The target is archaeal 50S ribosomal protein L30: MMIAIRVRGKVGLRKGIIDTFKMLRMERSHSAVLLPENPIYRGMIKKVKDYTVFGNINDETLKELLKKRLVRKDKAEVSDKLVDKVIKNLKEGKLLKDVEEIKPVIRLHPPRGGFRGKGIKKAFKQGGVLGFRESVDELVKKMM

The starting binder is a nanobody, numbered sequentially along its chain: EVQLVESGGGLVQAGGSLRLSCVASGITNPFEFAAWYRQPPGNERDWVATIEGDDTEYADSVKGRFTVSRDNAKNTLYLQMNSLEPEDTATYYCWDGDYNIWGQGTLVTVSS

The predicted pose of the binder on its target:
């Protein structure tokens, strides 16, 4: 399962980047989306790679994330059954927006401990945070 | 050039109160998405409170005692800290989330 997290704010964004974030429903910093692995979503994420962290999330972290941060449209409590339904739909290739009971975007807190290393303007392989990494589980746990 | 400057830290007795300020310069509409963090001596920087639009959220350890607010006319973010405990001793940092910038920090020491 792929997750993308927007980590850079709105300063200096080109219109193409703004439009891509709107299509992804990532219009605010620290918004997260869960995406199926397909060429269309890979293309959209590549376009915003200099503003995001993306990679794989394991099942344990995904379940914990949804238990803590999933929000119903009616603001009622989120049951374990609803979380399991959302996970099932995501594994079938659907999006959060395809589950009508929930808000289609996940908002995270700033990470506990802050962003470490060379910060949010450098890629992961260069000691920063941006772009692809094999696993985002550690970062997600700090931002839940 | 962009700066966040914290102030209002100092030495206070347990049970007391302090109000921290963070003034932004060089950016337009600061603190639409902002937070306070703190770094206790010898520990990691921990999240304290977030403000985003009109919504606020607090770490469990400070809920009911601390209040984050902002004054758009003064480009200032505030943290009102009440009922302070020795465990609140830390360097406090402000953060603007849209710009991802940090202040230099202000030290708060709570004595028993």
């Amino acid at each position: 399962m792929m997750i993308a997290i927007r980590v850079r704010g709105k300063v200096g964004l080109r219109k193409g980047i703004i439009d891509t974030f709107k299509m992804l429903r990532m219009e605010r910093s620290h918004s997260a989306v869960l995406l199926p692995e397909n060429p269309i979503y890979r293309g959209m994420i590549k376009k915003v790679k200099d503003y995001t962290v993306f990679g794989n999330i394991n099942d344990e972290t995904l379940k914990e994330l949804l238990k803590k941060r999933l929000v119903r449209k009616d603001k009622a409590e989120v049951s374990d059954k609803l979380v399991d339904k959302v996970i099932k739909n995501l594994k079938e290739g659907k999006l959060l927006k395809d589950v009508e009971e929930i808000k289609p975007v996940i908002r995270l807190h700033p990470p506990r401990g802050g962003f470490r290393g060379k910060g949010i303007k450098k890629a992961f392989k260069q000691g920063g945070v941006l772009g692809f990494r094999e696993s985002v589980d550690e970062l997600v746990k700090k931002m839940m | 050039e962009v700066q966040l400057v914290e102030s209002g830290g100092g030495l206070v007795q347990a049970g007391g109160s302090l109000r921290l300020s963070c003034v932004a310069s060089g950016i337009t509409n600061p603190f639409e998405f902002a937070a306070w963090y703190r770094q206790p001596p010898g520990n990691e920087r921990d999240w304290v409170a977030t403000i985003e639009g009109d919504d606020t959220e607090y770490a469990d350890s400070v809920k009911g005692r601390f209040t984050v607010s902002r004054d758009n006319a003064k480009n200032t973010l505030y943290l009102q800290m009440n009922s302070l405990e020795p465990e609140d001793t830390a360097t406090y940092y402000c953060w603007d989330g849209d710009y991802n910038i940090w202040g230099q920090g202000t030290l708060v020491t709570v004595s028993s």

All structures and binding outcomes here are computer predictions, not measurements.

Q: What happens if E52K reverses a charge in the binder's CDR2?

A: The substitution is predicted to be damaging. Neither the start nor the mutant is placed reliably on the target, so contacts cannot tell us why.

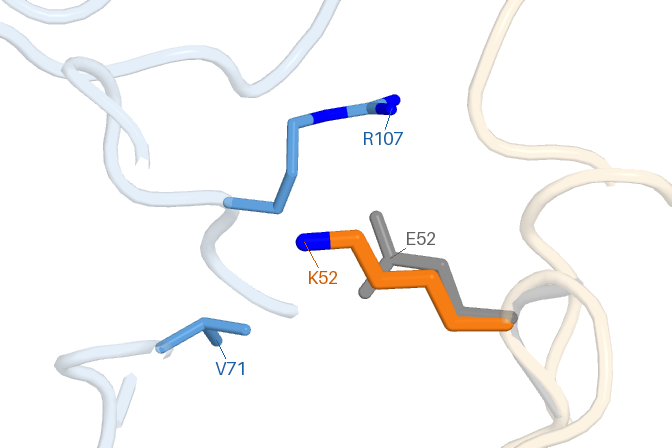
E52K near target V71 and R107, with the old binder laid onto the new pose, the old side chain gray, the new one orange and target residues blue. Here and below, any dashes link polar atoms that lie close in one sampled model; some don't hold up in repeat predictions, and the text doesn't count them.

Q: What about the same reversal further along CDR2, E57K?

A: It is predicted to be tolerated, without gain. The binding position is uncertain with either charge, and the start remains the running best.

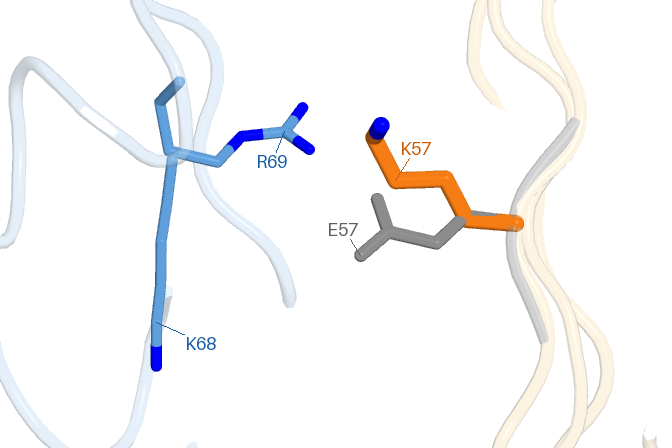
E57K near target K68 and R69, with the old binder overlaid on the new pose.

Q: Suppose we combine E52Y and G53A in CDR2 with Y99H in CDR3?

A: The modelled interface deteriorates. An acid becomes aromatic, a flexible glycine gains a methyl and a ring shrinks, but without a trustworthy pose the cause stays open.

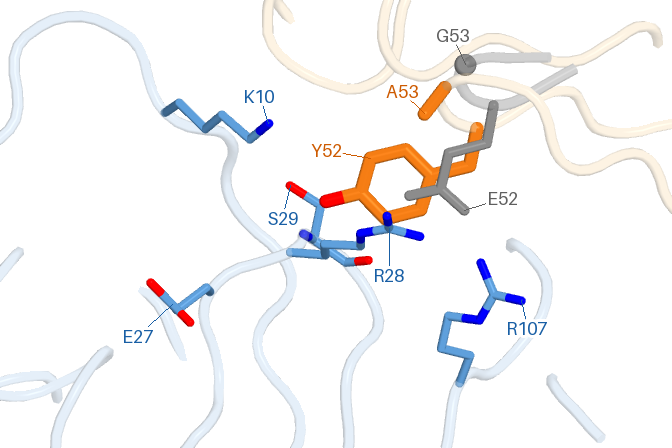
E52Y and G53A with target K10, E27, R28, S29 and R107.

Q: How does G53N fare alongside G97K and Y99R in CDR3?

A: This mutant is predicted to be damaging. Two added positive charges may suit such a basic target poorly, though there are no dependable contacts to confirm it.

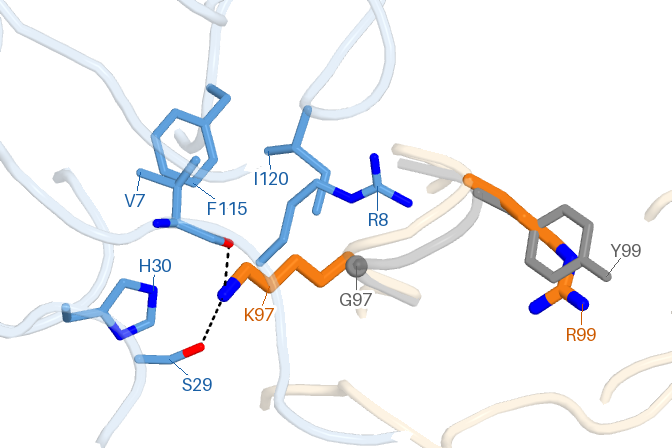
G97K and Y99R near target V7, R8, H30 and I120, with the old binder overlaid on the new pose.

Q: What if two acids become aromatics, through E57F and D98Y?

A: The modelled interface deteriorates. The binder's placement is still unresolved, leaving no structural explanation.

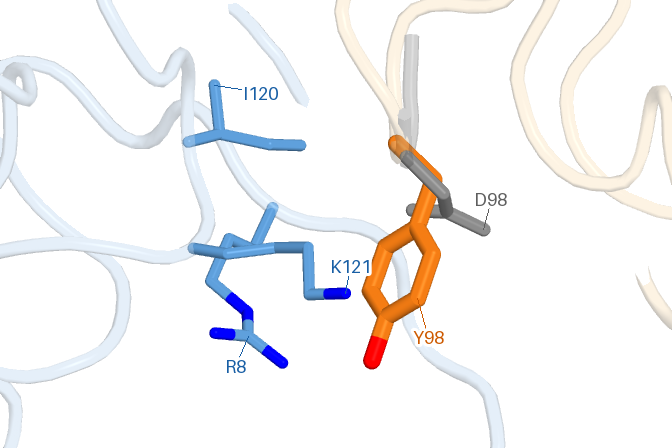
D98Y near target R8, I120 and K121, with the old binder overlaid on the new pose.

Q: And E52D, D98N and N100Y together?

A: The prediction is that they are damaging. They shorten one acid, neutralize another and add a ring to CDR3, with no credible pose to show which matters.

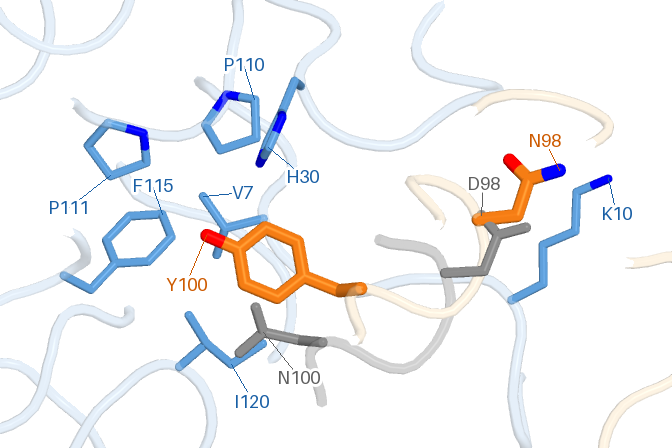
N100Y and D98N with target V7, K10, H30, F115 and I120.

Q: What does W95L do at the base of CDR3?

A: With leucine replacing the broad indole ring, the modelled interface deteriorates. The geometry is too uncertain to explain this.

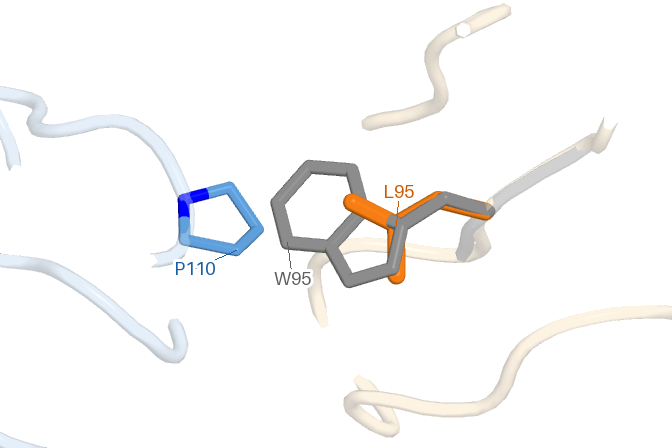
W95L near target P110, with the old binder overlaid on the new pose.

Q: How does E57Y behave on its own?

A: It is predicted to be tolerated, much as lysine was. Neither design settles into a clear pose, and we keep the starting sequence.

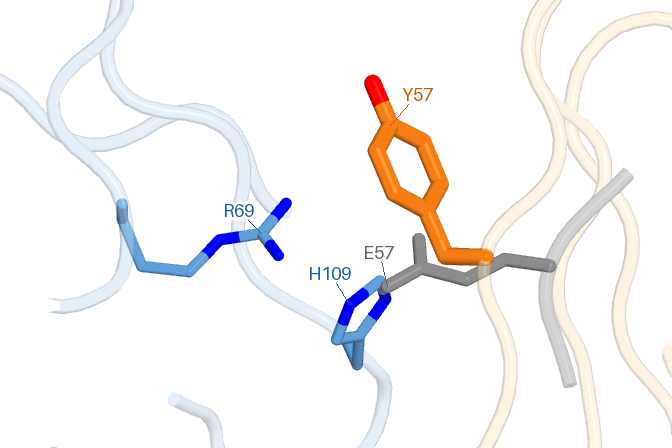
E57Y with target R69 and H109.

Q: What comes of two amides, F33N in CDR1 and E57Q in CDR2?

A: The modelled interface improves greatly, and a well-defined pose emerges. Binder N33 hydrogen-bonds to target S29. Binder Q57 lies against target R107 and hydrogen-bonds to the helix residue R69 and the backbone of L108. Amides both donate and accept hydrogen bonds, which may suit these polar partners. Neither substitution can be credited alone, and both enter the new running best.

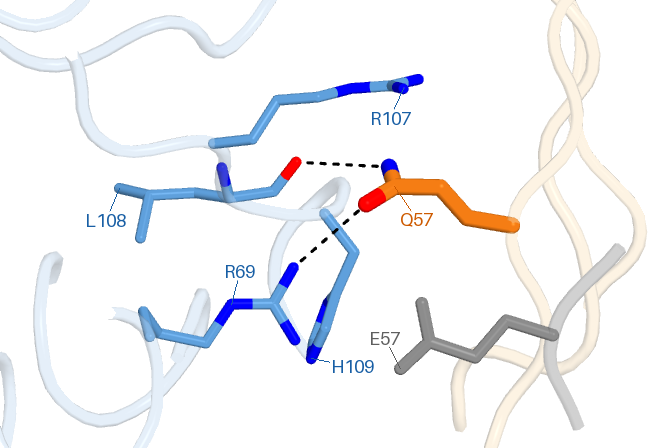
E57Q with target R69, R107, L108 and H109.

Q: What if Y99E puts another acid into CDR3?

A: The modelled interface holds about level. Binder Y99 has no lasting contact with the target, whereas E99 forms a salt bridge with target K121, and binder E32 comes to rest against target V11. An exposed salt bridge may only just repay the cost of drawing its charges away from water. The running best keeps Y99.

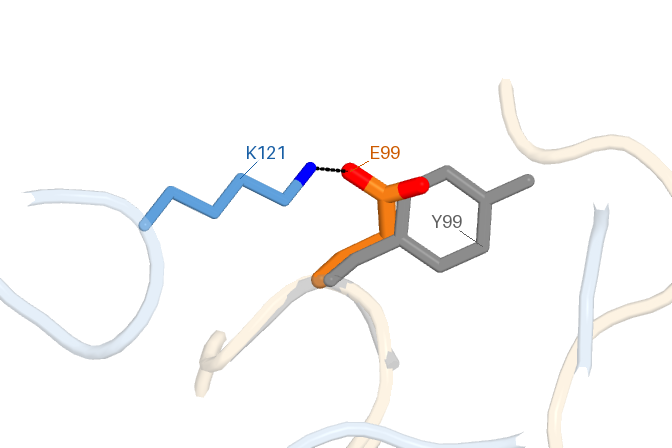
Y99E with target K121.

Q: How do three larger side chains, E52Y, G97M and N100L, fare together?

A: They are predicted to be severely damaging, and the pose becomes unreliable again. In the running best, binder E52 sits against target R28 and S29, hydrogen-bonding to both the side chain and backbone of S29. Binder G97 grazes target V7 and I120, and binder N100 leans on I120. Tyrosine probably cannot reproduce the glutamate's bonds, and methionine may crowd its site, but the three effects cannot be separated. None is carried forward.

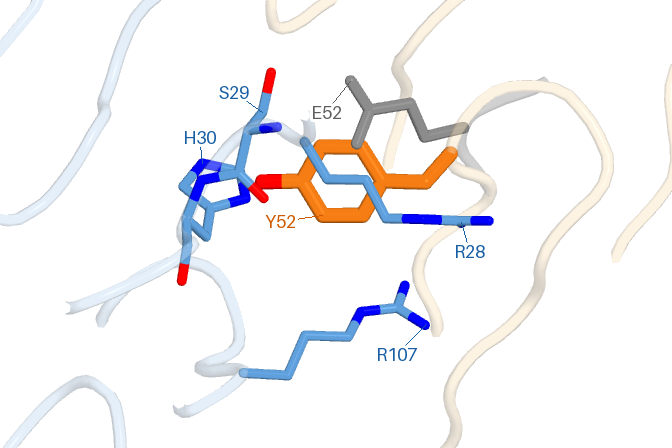
E52Y near target R28, S29, H30 and R107, with the mutant overlaid on the earlier design's pose.

Q: What happens when N100D turns an amide into an acid?

A: The substitution is predicted to be advantageous. Binder D100 keeps the asparagine's contact with target I120 and adds a hydrogen bond to its backbone. A carboxylate is a good acceptor for a backbone NH, and its charge plausibly suits a target loop bearing K118 and K121. Elsewhere, binder E32 meets target V11 and binder D98 settles against target G9, while binder W95 leaves target H30. D100 joins the running best.

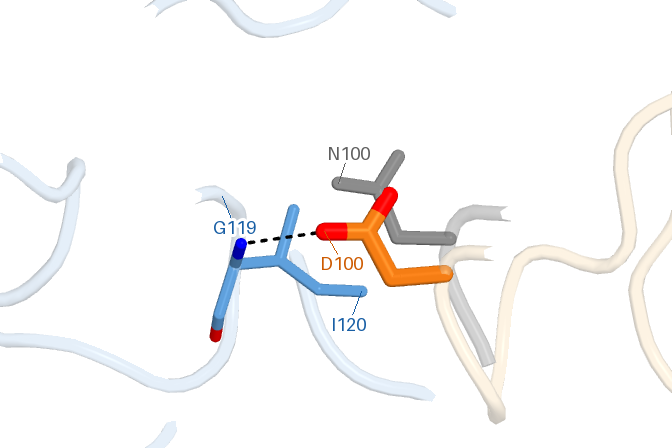
N100D with target G119 and I120.

Q: Suppose G97N gives the CDR3 glycine a polar side chain?

A: This is predicted to be tolerated, with no clear gain. Where glycine only brushes target V7 and I120, asparagine hydrogen-bonds to the V7 backbone and to target H30. Binder E32 loses its contact with target V11, however, which may offset the new bonds. The running best is unchanged.

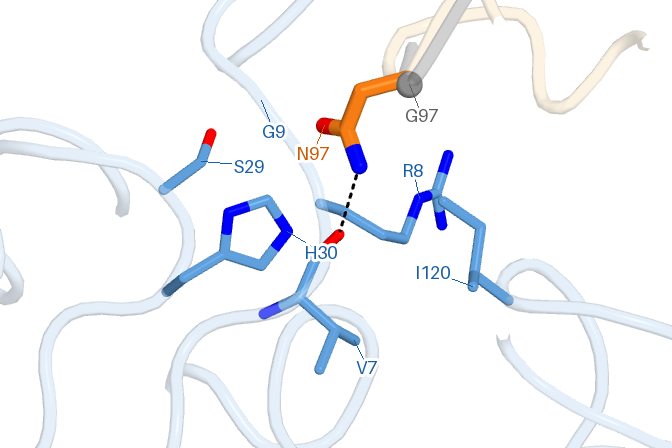
G97N with target V7, G9, H30 and I120.

Q: And if G97N comes with N33M and D98Q?

A: The modelled interface improves. Binder M33 trades the hydrogen bond to target S29 for packing against the strand residue H30. Binder N97 bonds to the backbones of target V7 and G9. Binder Q98 gives up the aspartate's contacts with G9, stays against target V11 and makes a backbone hydrogen bond to target K121.

Further away, binder E32 gains packing with target K10, and framework E44 forms a salt bridge with target R112. Binder T50 loosens from target P110, and binder Q57 loses its bond to target R69. Since G97N alone changes little, the gain appears to need at least one of its companions. All three pass into the running best.

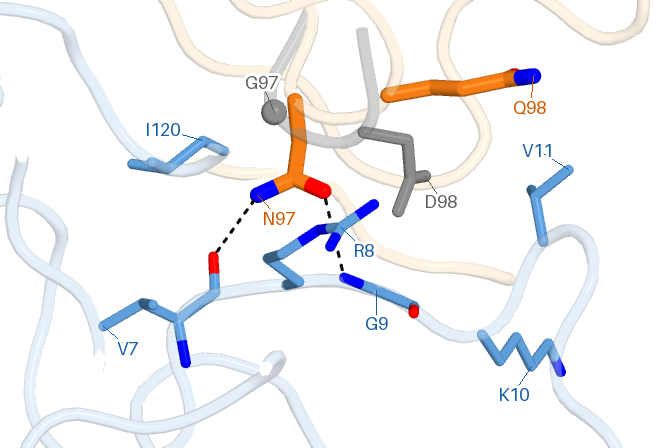
D98Q and G97N with target V7, G9, K10, V11 and I120.

Q: What does D55Y do in CDR2?

A: The prediction is that it is tolerated. Binder D55 forms salt bridges with target R28 and R107; tyrosine loses both but still lies against R28. A ring beside an arginine may compensate, or the bridges may contribute little. We keep D55.

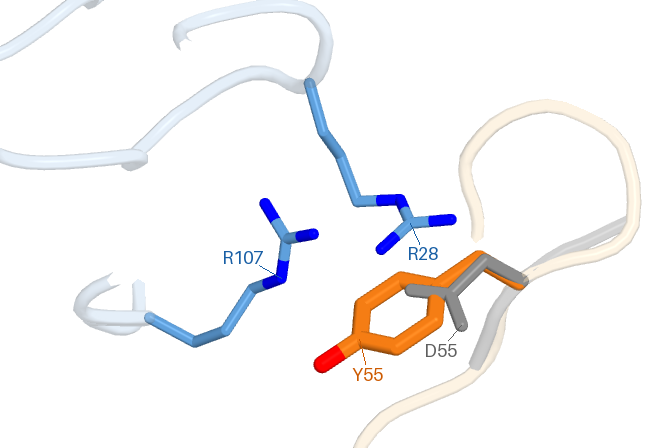
D55Y with target R28 and R107.

Q: What about three aromatics, T50Y in CDR2 with Q98F and D100Y in CDR3?

A: The modelled interface deteriorates sharply. Binder Y50 presses against target H30 and P110, where threonine only skims P110. Binder F98 retains the contact with target V11 but loses the bond to K121. Binder Y100 leaves target I120 for F115, K118 and G119, hydrogen-bonding to the F115 backbone. Meanwhile, binder E32 loses its packing and salt bridge with target K10, and binder M33 parts from H30. The rings may displace contacts more useful than those they make, though no single one can be blamed. The running best stands.

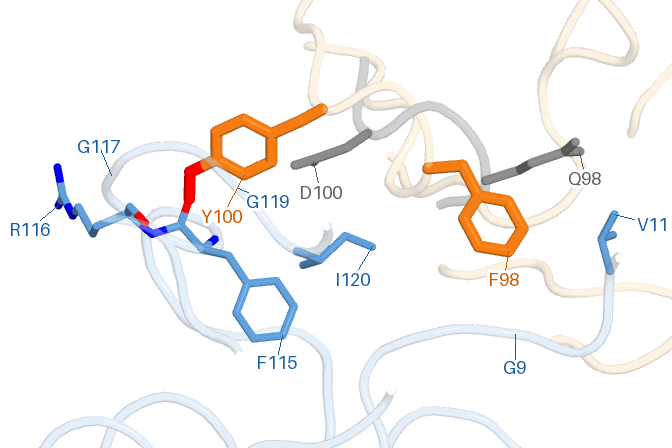
D100Y and Q98F with target V11, F115, G119 and I120.

The best design overall carries F33M, E57Q, G97N, D98Q and N100D, and its confidently modelled interface is far better than that of the start: EVQLVESGGGLVQAGGSLRLSCVASGITNPFEMAAWYRQPPGNERDWVATIEGDDTQYADSVKGRFTVSRDNAKNTLYLQMNSLEPEDTATYYCWDNQYDIWGQGTLVTVSS

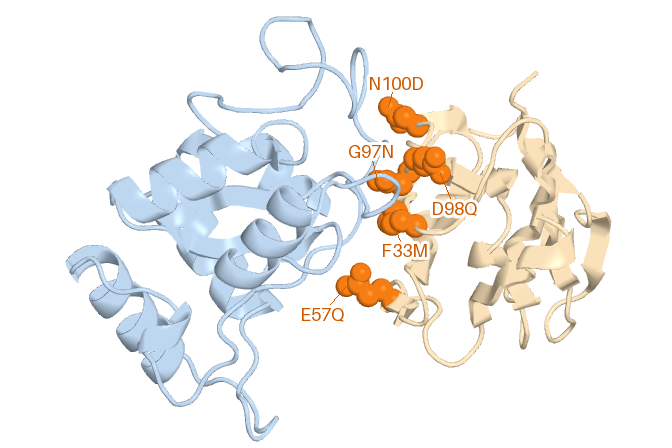
The final complex, with the target pale blue, the binder pale orange and side chains that differ from the start as orange spheres.

The predictions favor a binder that meets this target's basic loops with acids and offers hydrogen bonds to their backbone. Binder E32 pairs with target K10, binder E44 with target R112 and R116, and binder E52 bonds to target S29. Aspartate at binder position 100, bonded to the backbone of target I120, is the one gain traced to a single substitution. Amides at binder positions 57, 97 and 98, and methionine at 33 against target H30, are favored as parts of combinations. The binder's own aromatics, Y37, W47, W95 and W102, cover the target loop from H109 to F115.

Not every salt bridge pays: adding one at binder position 99 or removing two at 55 leaves the prediction about level. The predictions favor keeping E52 and W95, since every mutant replacing either fares worse. On the weaker evidence of combined substitutions, they also favor keeping extra positive charge out of CDR3 and avoiding bulky hydrophobic or aromatic side chains at binder positions 97, 98 and 100.